# Reading an antibody interface on a DUF1492 protein

The target is a DUF1492 domain-containing protein from Peptoniphilus, possibly a single domain of it: MTKKEFREIIYLDHLINSKLRLLDNLKSSRLQVKGMQLKSDVVQVSKQGNKQEDLIIRILDLEKEITKDIDKLIREKKKAKTIIDKLDGPYKVIMSMRYLECMKWEEIAYRLDYSIQAVYKIHGQALKRVE

The starting antibody Fv is: VH: EVQLLESGPELVRLGASVKVSCKASGYTFTYYLDYWVKQSHGKSLEWIGYIEFDEEDISYNQKFKGKATLTVDKSSSTAFMHLNSLTSEDSAVYYCARNEESDTNDEEYDYWGQGTSVTVSS VL: DIVMTQAAPSVPVTPGESVSISCRSSKSLLFKNGQLGLYWFLQRPGQSPQLLIYRASIRGSGVPDRFSGSGSGTAFTLRISKVEAEDVGVYYCMQGLRFPWTFGGGTKLDVK

Predicted starting complex, target first:
């Protein structure tokens, strides 16, 4: 597994989180449209109904995308785990925290009580060992 | 022999924005942490934050959240710090620093730029 | 935030003399791996900071033997033996244990 392939795990994790935030925004917009529909009596019903239907379609499509991305992330993490499990000591720990837990560099350093520079250098050494 | 080059001095209006760049001279970093430091005139140094080149993880000093934005242009291996809504308190010299994903030395905080003077005028 | 204190804002010195610069932290700077997260920088007039000492006692590349660091947990000392005229500048200690990393107020070395 290459540096590029490990990096794709982090990219995919960020993409899923971004899509989850967008999904929350769409669901909030749907609740706002629904609330207007309950307050608005008759004249705007068909236009508001079309808007609500359009939001539902977008929500369902986005949920499908997120499911596919999660499935891919799970597969990529399984490949990474197989490789990471062959490492020892701090190499295994840091690579697990980074690519299996998708943890930020600052948090890894905090939890291990290492400097960020030490974490980053150990990570670089671990990548050379898995190439 | 490796030197970090920052963009030159900036004179900017109150409320404007400025973007400072940081790029290595004579060497191309591939994987690195890029750090930013503020030094107001006659005062000590303050860390603003740092960004990881590859996955672009960022850690901000809470004091600078909302003021500074760190980015990287991977194609040119250039790091940027963007300061928004400038006030007179933002007038300072700004340094970049780097730590490479190194296989050759254990030094920390050893690469520094020359500094960028930002002056905010009314 | 960990507070770093340099009690002396300046120290006058004559070339050839030795000087010590003190630094205290509000919290122990000891990592679990036994390393100390204490750093010394020199900022010469008009220049960027230069790493002198990392991990409390290890000289950076190209730093002369006349610079040495010592200390434990919360109390640290930078010693400069046989001070030279080029050593003029402000010396900062810094903790690298917990982000945001923090500097002391600095100690100006006034070389006559």
């Amino acid at each position: 597994m290459t540096k590029k392939e490990f990096r794709e795990i982090i990219y995919l994790d960020h993409l899923i989180n971004s899509k989850l935030r967008l999904l929350d925004n769409l669901k909030s917009s749907r609740l706002q449209v629904k609330g207007m529909q309950l307050k608005s009596d008759v004249v705007q019903v068909s236009k508001q109904g079309n808007k609500q239907e359009d939001l539902i379609i977008r929500i369902l499509d986005l949920e499908k995308e997120i499911t596919k991305d999660i499935d891919k992330l799970i597969r990529e993490k399984k490949k990474a785990k197989t490789i990471i499990d062959k490492l020892d000591g701090p190499y295994k720990v840091i690579m697990s925290m980074r690519y299996l837990e998708c943890m930020k560099w600052e948090e890894i350093a905090y939890r291990l009580d290492y400097s960020i520079q030490a974490v980053y250098k150990i990570h670089g050494q671990a990548l050379k060992r898995v190439e | 022999e490796v030197q970090l080059l920052e963009s030159g001095p900036e004179l900017v209006r109150l409320g404007a924005s400025v973007k400072v760049s940081c790029k290595a001279s004579g060497y191309t970093f591939t994987y690195y942490l890029d750090y930013w430091v503020k030094q107001s005139h006659g005062k000590s140094l303050e860390w603003i934050g740092y960004i990881e080149f590859d996955e672009e993880d960022i850690s901000y000093n809470q004091k600078f959240k909302g003021k500074a934005t760190l980015t990287v242009d991977k194609s040119s291996s250039t790091a940027f710090m963007h300061l928004n809504s400038l006030t007179s308190e933002d007038s300072a010299v700004y340094y970049c620093a780097r730590n490479e994903e190194s296989d050759t030395n254990d030094e920390e905080y050893d690469y520094w730029g020359q500094g960028t003077s930002v002056t905010v005028s009314s | 935030d960990i507070v770093m204190t340099q009690a002396a804002p300046s120290v006058p010195v004559t070339p050839g003399e030795s000087v010590s610069i003190s630094c205290r932290s509000s919290k122990s700077l000891l990592f679990k791996n036994g390393q100390l997260g204490l750093y010394w920088f020199l900022q010469r007039p008009g220049q960027s900071p230069q790493l002198l000492i990392y991990r409390a006692s290890i000289r950076g590349s190209g730093v002369p033997d006349r610079f040495s660091g010592s200390g434990s947990g919360t109390a640290f000392t930078l010693r400069i033996s046989k001070v030279e005229a080029e050593d003029v500048g402000v010396y900062y200690c810094m903790q690298g244990l917990r982000f945001p990393w923090t500097f002391g107020g600095g100690t100006k070395l006034d070389v006559k």

The site is mostly helical. It offers basic side chains (Arg7, Arg98, Lys121), nonpolar surface (Ile10, Tyr11, Trp105, Ile116, Tyr120) and a loop spanning Asp113, Tyr114 and Ser115. Each chain is numbered sequentially; antibody residues are marked VH or VL, and unmarked residues are the target's.

All structures and effects here come from computational prediction of the interface, not from measurement. Each trial is compared with the parent, the best design so far.

## Trial 1

Problem: What does VH Asp103Trp/Asn105Tyr/Glu108Ser do in CDR-H3?

Solution: It is expected to hurt badly, and no reliable pose emerges. In the parent, VH Glu108 hydrogen-bonds to Ser115, the VH Asn105 backbone bonds to Lys121, and VH Asp103 has no consistent partner. Trading acids for bulk near a basic surface may be costly, but the substitutions cannot be separated.

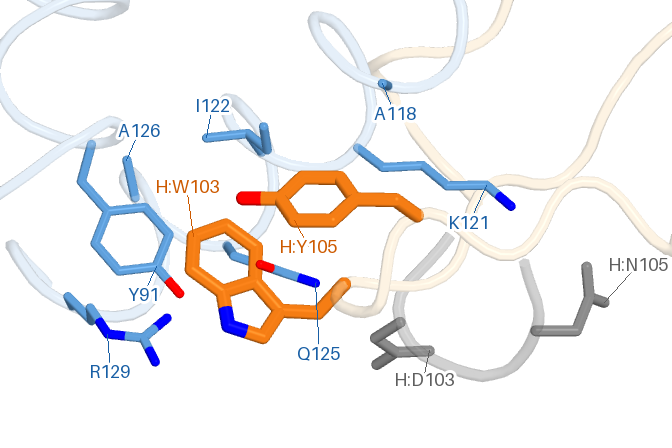
VH Asp103Trp/Asn105Tyr overlaid on the parent's pose near Lys121 and Gln125, with old side chains gray, new ones orange and target residues blue. Each close-up shows one of several predicted models, with close polar atoms joined by dashes; a bond that most other predictions lack is treated as absent in the text.

## Trial 2

Problem: How does VH Tyr31Asn/Asp57Glu fare together with VL Lys32Ser?

Solution: The combination is computed to be favorable and becomes the parent. VL Ser32 keeps lysine's contacts with Asp113 and adds hydrogen bonds, perhaps because a small hydroxyl side chain fits close against the loop. VH Glu57 preserves aspartate's salt bridge to Arg98 and its bond to the Trp105 backbone. VH residue 31 moves from Lys3 to Tyr120.

The pose also shifts: VH Glu101 and VH Asp106 gain salt bridges to Lys121, and VH Asn99 replaces VH Tyr35 in bonding to Gln117. The credit belongs to the whole set.

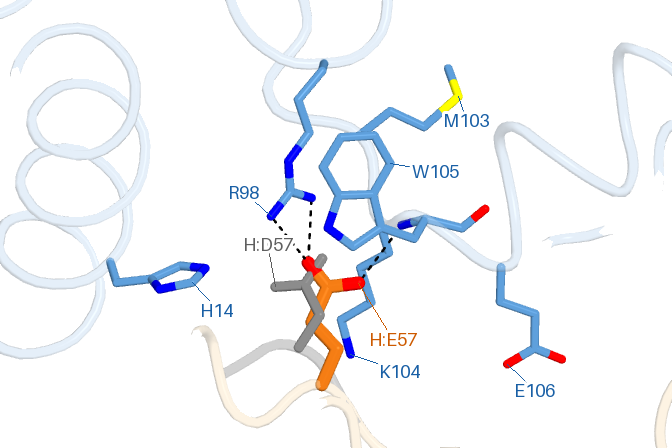
VH Asp57Glu with Arg98, Lys104 and Trp105.

## Trial 3

Problem: What follows from VH Tyr32Leu with VL Phe31Trp/Arg98Phe?

Solution: The result is computed to be strongly unfavorable, with no trustworthy placement. VH Tyr32 only grazes Tyr120 in the parent, whereas VL Phe31 rests on Tyr114 and Ser115, and VL Arg98 lies against Tyr110 while pairing with Asp113. Phenylalanine cannot supply that salt bridge, and tryptophan might crowd the loop.

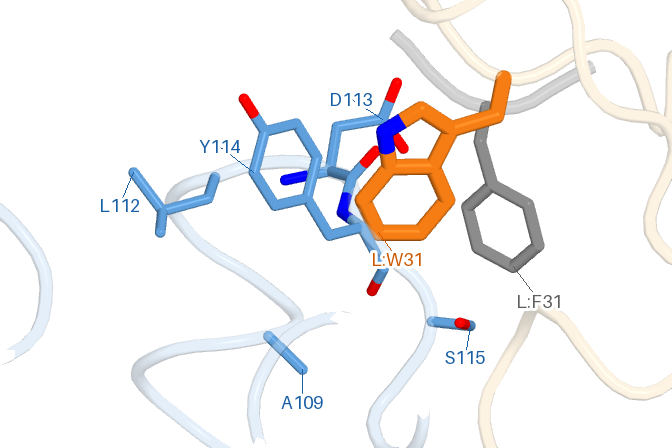
VL Phe31Trp overlaid on the parent's pose beside Asp113, Tyr114 and Ser115.

## Trial 4

Problem: How does VH Asp103Glu with VL Phe31Arg compare?

Solution: This pair is expected to hurt. VH Glu103 reaches Lys128 for a salt bridge, and VL Arg31 bonds to the Tyr114 backbone. However, VL Ser32 loses hydrogen bonds to Asp113 and VL Asn33 leaves Tyr114. The new polar contacts apparently do not repay the disturbance to CDR-L1.

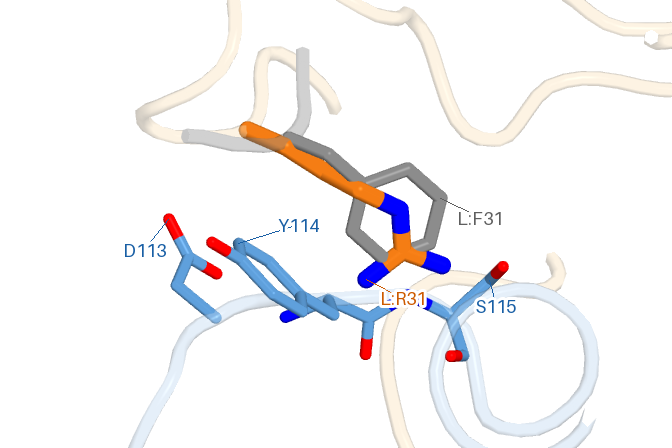
VL Phe31Arg with Asp113, Tyr114 and Ser115.

## Trial 5

Problem: What is the effect of VH Asn31Trp/Glu52Met with VL Phe99Ile?

Solution: The computed effect is neutral, so the parent stays. VH Trp31 adds a hydrogen bond to Tyr120, and VH Met52 spreads across Trp105, Ile116 and Tyr120. Meanwhile, VL residue 99 and VH Tyr50 both lose Ile116, and VH Ser59 loses its bond to Glu106. Gains and losses seem to cancel.

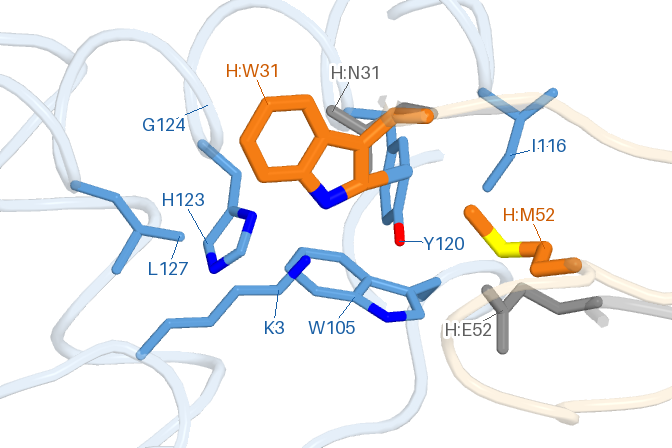
VH Asn31Trp/Glu52Met with Trp105, Ile116 and Tyr120.

## Trial 6

Problem: What happens with VH Leu33Asp and VL Ser32Thr?

Solution: A large penalty is expected, and the pose becomes uncertain. VH Leu33 normally sits against Ile116 and Tyr120, a nonpolar setting where a carboxylate would be costly to bury. Threonine keeps the hydroxyl of VL Ser32, but its extra methyl could disturb the bonding to Asp113. Either may be responsible.

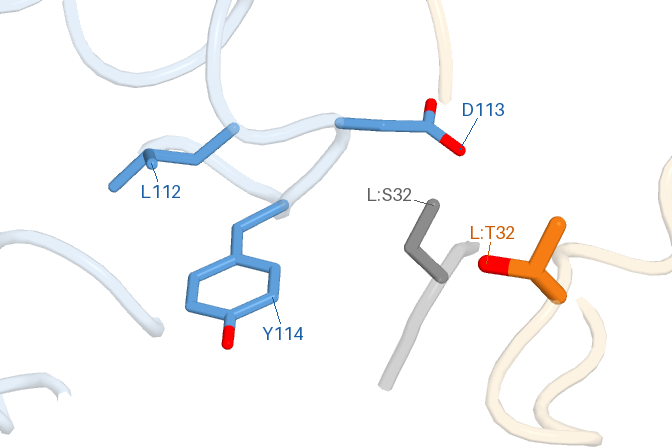
VL Ser32Thr overlaid on the parent's pose by Leu112, Asp113 and Tyr114.

## Trial 7

Problem: Does VH Ser59Arg/Ser102Asn help or hurt?

Solution: It is expected to hurt greatly, leaving no dependable model of the complex. The parent's VH Ser59 hydrogen-bonds to Glu106, while VH Ser102 only brushes Lys121. Arginine could in principle pair with Glu106, but its length and the nearby positive Lys104 may work against it.

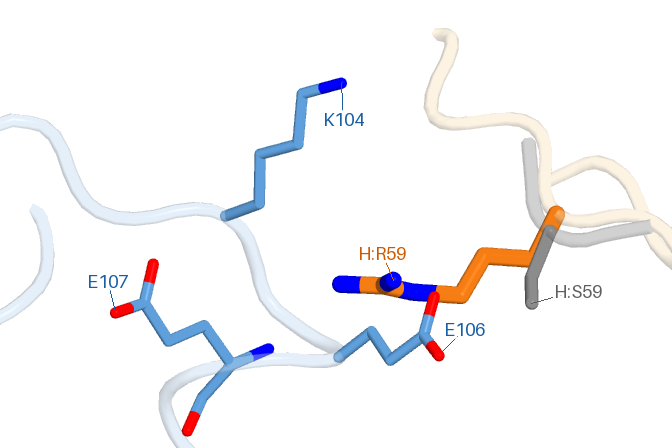
VH Ser59Arg overlaid on the parent's pose near Lys104, Glu106 and Glu107.

## Trial 8

Problem: What comes of VH Thr104Ser with VL Asn33Ser?

Solution: These substitutions are computed to be highly unfavorable, and the antibody finds no convincing pose. VL Asn33 contacts Tyr114 in the parent, and serine may cover it less well. VH Thr104 has no regular partner. The contacts alone do not explain so large a drop.

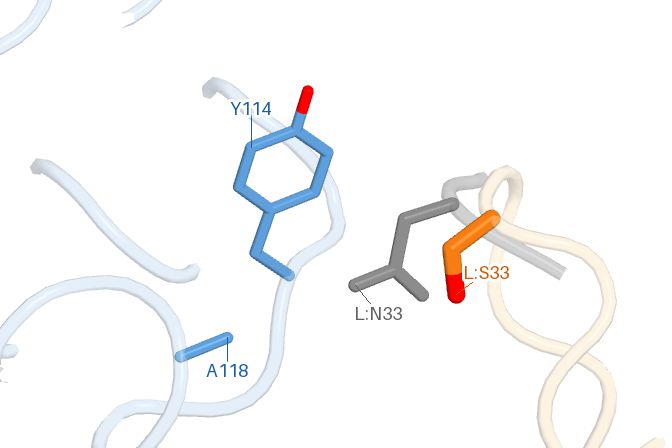
VL Asn33Ser overlaid on the parent's pose beside Tyr114 and Ala118.

## Trial 9

Problem: How does VL Asn33Arg/Phe99Tyr perform?

Solution: It is expected to hurt severely. VL Arg33 still meets Tyr114, and VL Tyr99 keeps Glu106 but loses Ile116. VL Ser32 trades a bond to Asp113 for bonds to the target backbone, and VH Glu101 loses its Lys121 salt bridge. These modest rearrangements leave the size of the penalty unexplained.

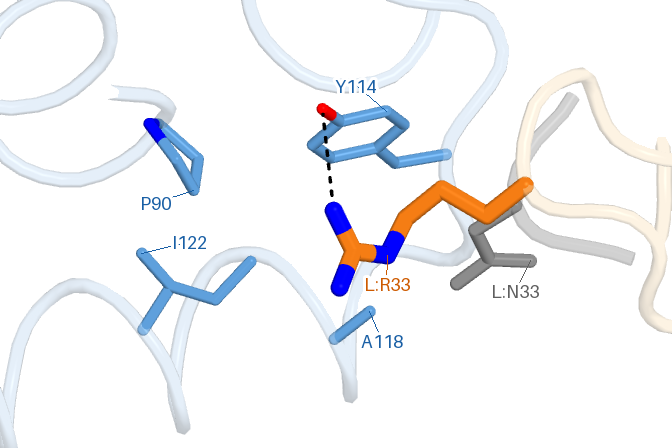
VL Asn33Arg with Tyr114, Ala118 and Ile122.

## Trial 10

Problem: What does VH Tyr50Ile/Ser102Gln with VL Gln35His do?

Solution: It is expected to make little difference, and the parent is retained. VH Ile50 no longer reaches Ile116, VH Asn31 leaves Tyr120, and VL residue 35 loses its faint touch on Ser115. VH Gln102 stays marginal. New links from VH Asp103 to Gln125 and Lys128 may compensate.

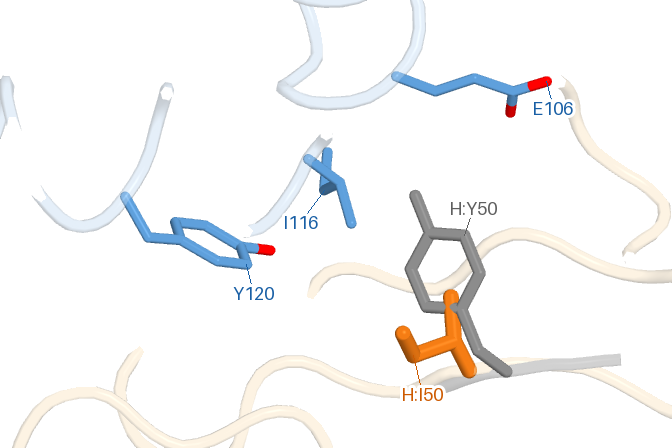
VH Tyr50Ile with Glu106, Ile116 and Tyr120.

## Trial 11

Problem: And what about VH Tyr50His/Ser102Gly?

Solution: This variant is computed to be unfavorable. VH His50 gives up Ile116 and only skims Glu106, while VH Gly102 remains peripheral. VH Glu52 gains contact with Trp105, but VH Leu33 also loses Ile116. Uncovering that nonpolar side chain more fully than in trial 10 may explain the difference, as may glycine's flexibility.

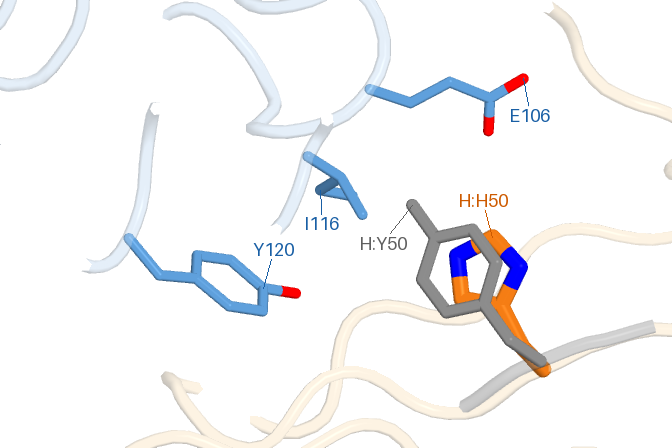
VH Tyr50His with Glu106, Ile116 and Tyr120.

## Trial 12

Problem: What results from VH Glu55Met with VL Phe99Leu?

Solution: The pair is expected to help and becomes the parent. VH Glu55 had paired with Arg98 and bonded to Trp105; methionine instead lies on Ile10 and Tyr11, a surface suited to its flexible, nonpolar chain. The neighboring VH Asp54 and VH Glu57 satisfy Arg98, which probably makes the lost charge affordable.

VH Phe53 gains contact with Tyr120, though the VH Ser59 bond to Glu106 disappears. VL Leu99 keeps Glu106 and loses Ile116. Methionine is the more evident explanation, but it is not tested alone.

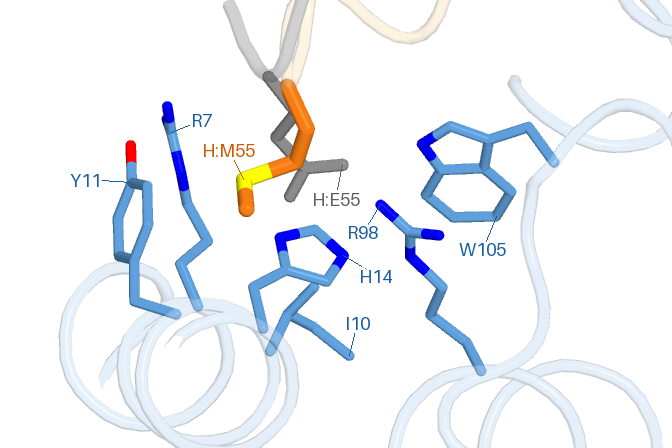
VH Glu55Met with Ile10, Tyr11, Arg98 and Trp105.

## Trial 13

Problem: How does VH Glu101Phe with VL Gln35Glu/Leu97Gln fare?

Solution: No real change is expected, and the parent stands. VH Phe101 keeps Gln117 and adds Tyr120, VL Gln97 gains a hydrogen bond to Asp113, and VL Glu35 remains at the fringe. More contacts need not mean stronger predicted binding, possibly because polar groups must shed water to make them.

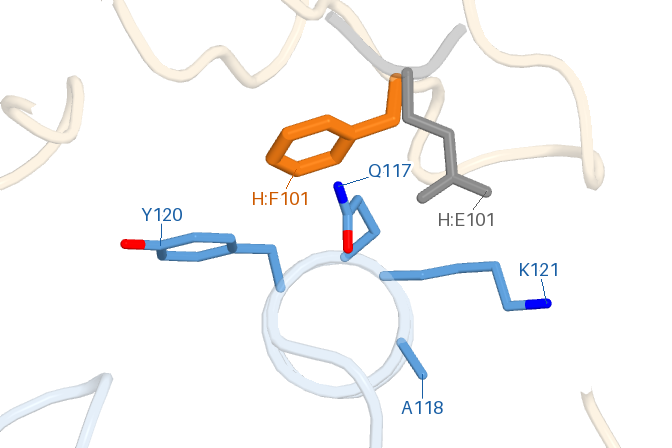
VH Glu101Phe with Gln117, Tyr120 and Lys121.

## Trial 14

Problem: What if VH Glu101Phe is paired with VL Trp101Leu?

Solution: The computed outcome is very unfavorable. VH Phe101 touches Gln117, Tyr120 and Lys121, but VH Asp54 loses its Arg98 salt bridge and its backbone bond to Arg7, and VH Phe53 leaves Tyr120.

Because VH Phe101 is tolerated in trial 13, suspicion falls on VL Leu101, which only grazes Gln117. The tryptophan it replaces has no persistent target contact in the parent, but may brace the two variable domains.

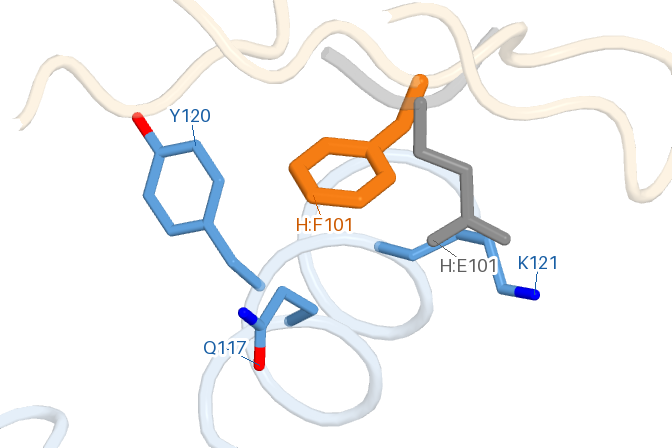
VH Glu101Phe with Gln117, Tyr120 and Lys121, the parent overlaid on the variant's pose.

## Trial 15

Problem: What is the effect of VH Tyr50Ile/Glu52Val?

Solution: It is expected to hurt substantially. VH Ile50 again misses Ile116. VH Val52 touches Trp105 and Tyr120 but cannot make glutamate's hydrogen bond to the latter, and VH Asp54 loses its Arg7 salt bridge. VH Ile50 and VH Met52 each appear in neutral variants of the previous parent, so the cost may come from valine's short, branched shape or from shrinking both positions together.

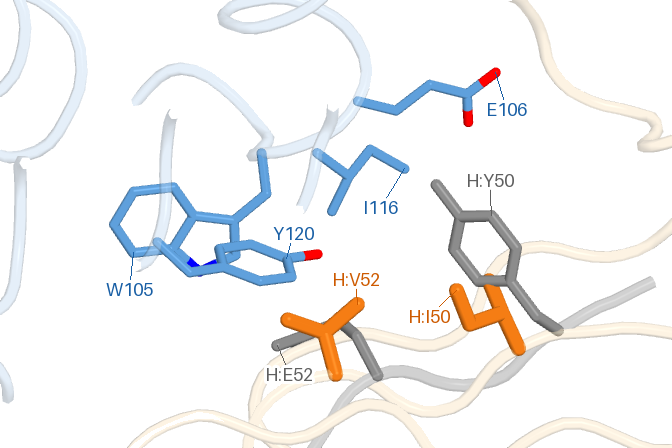
VH Tyr50Ile/Glu52Val with Trp105, Ile116 and Tyr120.

## The best design and what the target favors

The trial 12 design, carrying VH Tyr31Asn/Glu55Met/Asp57Glu and VL Lys32Ser/Phe99Leu, is computed to be far more favorable than the start and has a confidently predicted interface: VH: EVQLLESGPELVRLGASVKVSCKASGYTFTNYLDYWVKQSHGKSLEWIGYIEFDMEEISYNQKFKGKATLTVDKSSSTAFMHLNSLTSEDSAVYYCARNEESDTNDEEYDYWGQGTSVTVSS VL: DIVMTQAAPSVPVTPGESVSISCRSSKSLLFSNGQLGLYWFLQRPGQSPQLLIYRASIRGSGVPDRFSGSGSGTAFTLRISKVEAEDVGVYYCMQGLRLPWTFGGGTKLDVK

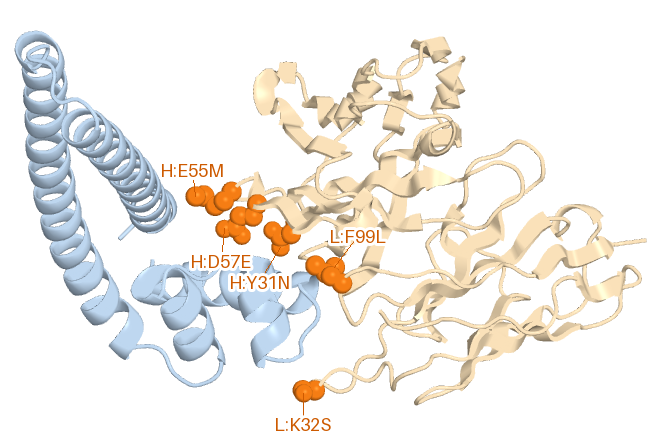
The final complex, with the target pale blue, the antibody pale orange and side chains that differ from the start as orange spheres.

The predictions favor acids at VH 54 and 57 to meet Arg7 and Arg98, beside a nonpolar methionine at VH 55 for Ile10 and Tyr11. Ile116 and Tyr120 appear to want hydrophobic cover, supplied by VH Leu33, VH Tyr50 and VH Phe53, with VH Glu52 bonding to Tyr120. In CDR-H3, polar VH Asn99 meets Gln117 and acidic VH Asp106 meets Lys121.

At the target's Asp113–Ser115 loop, the favored arrangement is aromatic VL Phe31, small hydrogen-bonding VL Ser32 and polar VL Asn33, with VL Arg98 pairing with Asp113.

Although each is tested only alongside other substitutions, the predictions argue against charge at VH 33, arginine at VH 59, shrinking VH 50 and 52 together, disturbing VL 31–33 or VL Arg98, and removing VL Trp101.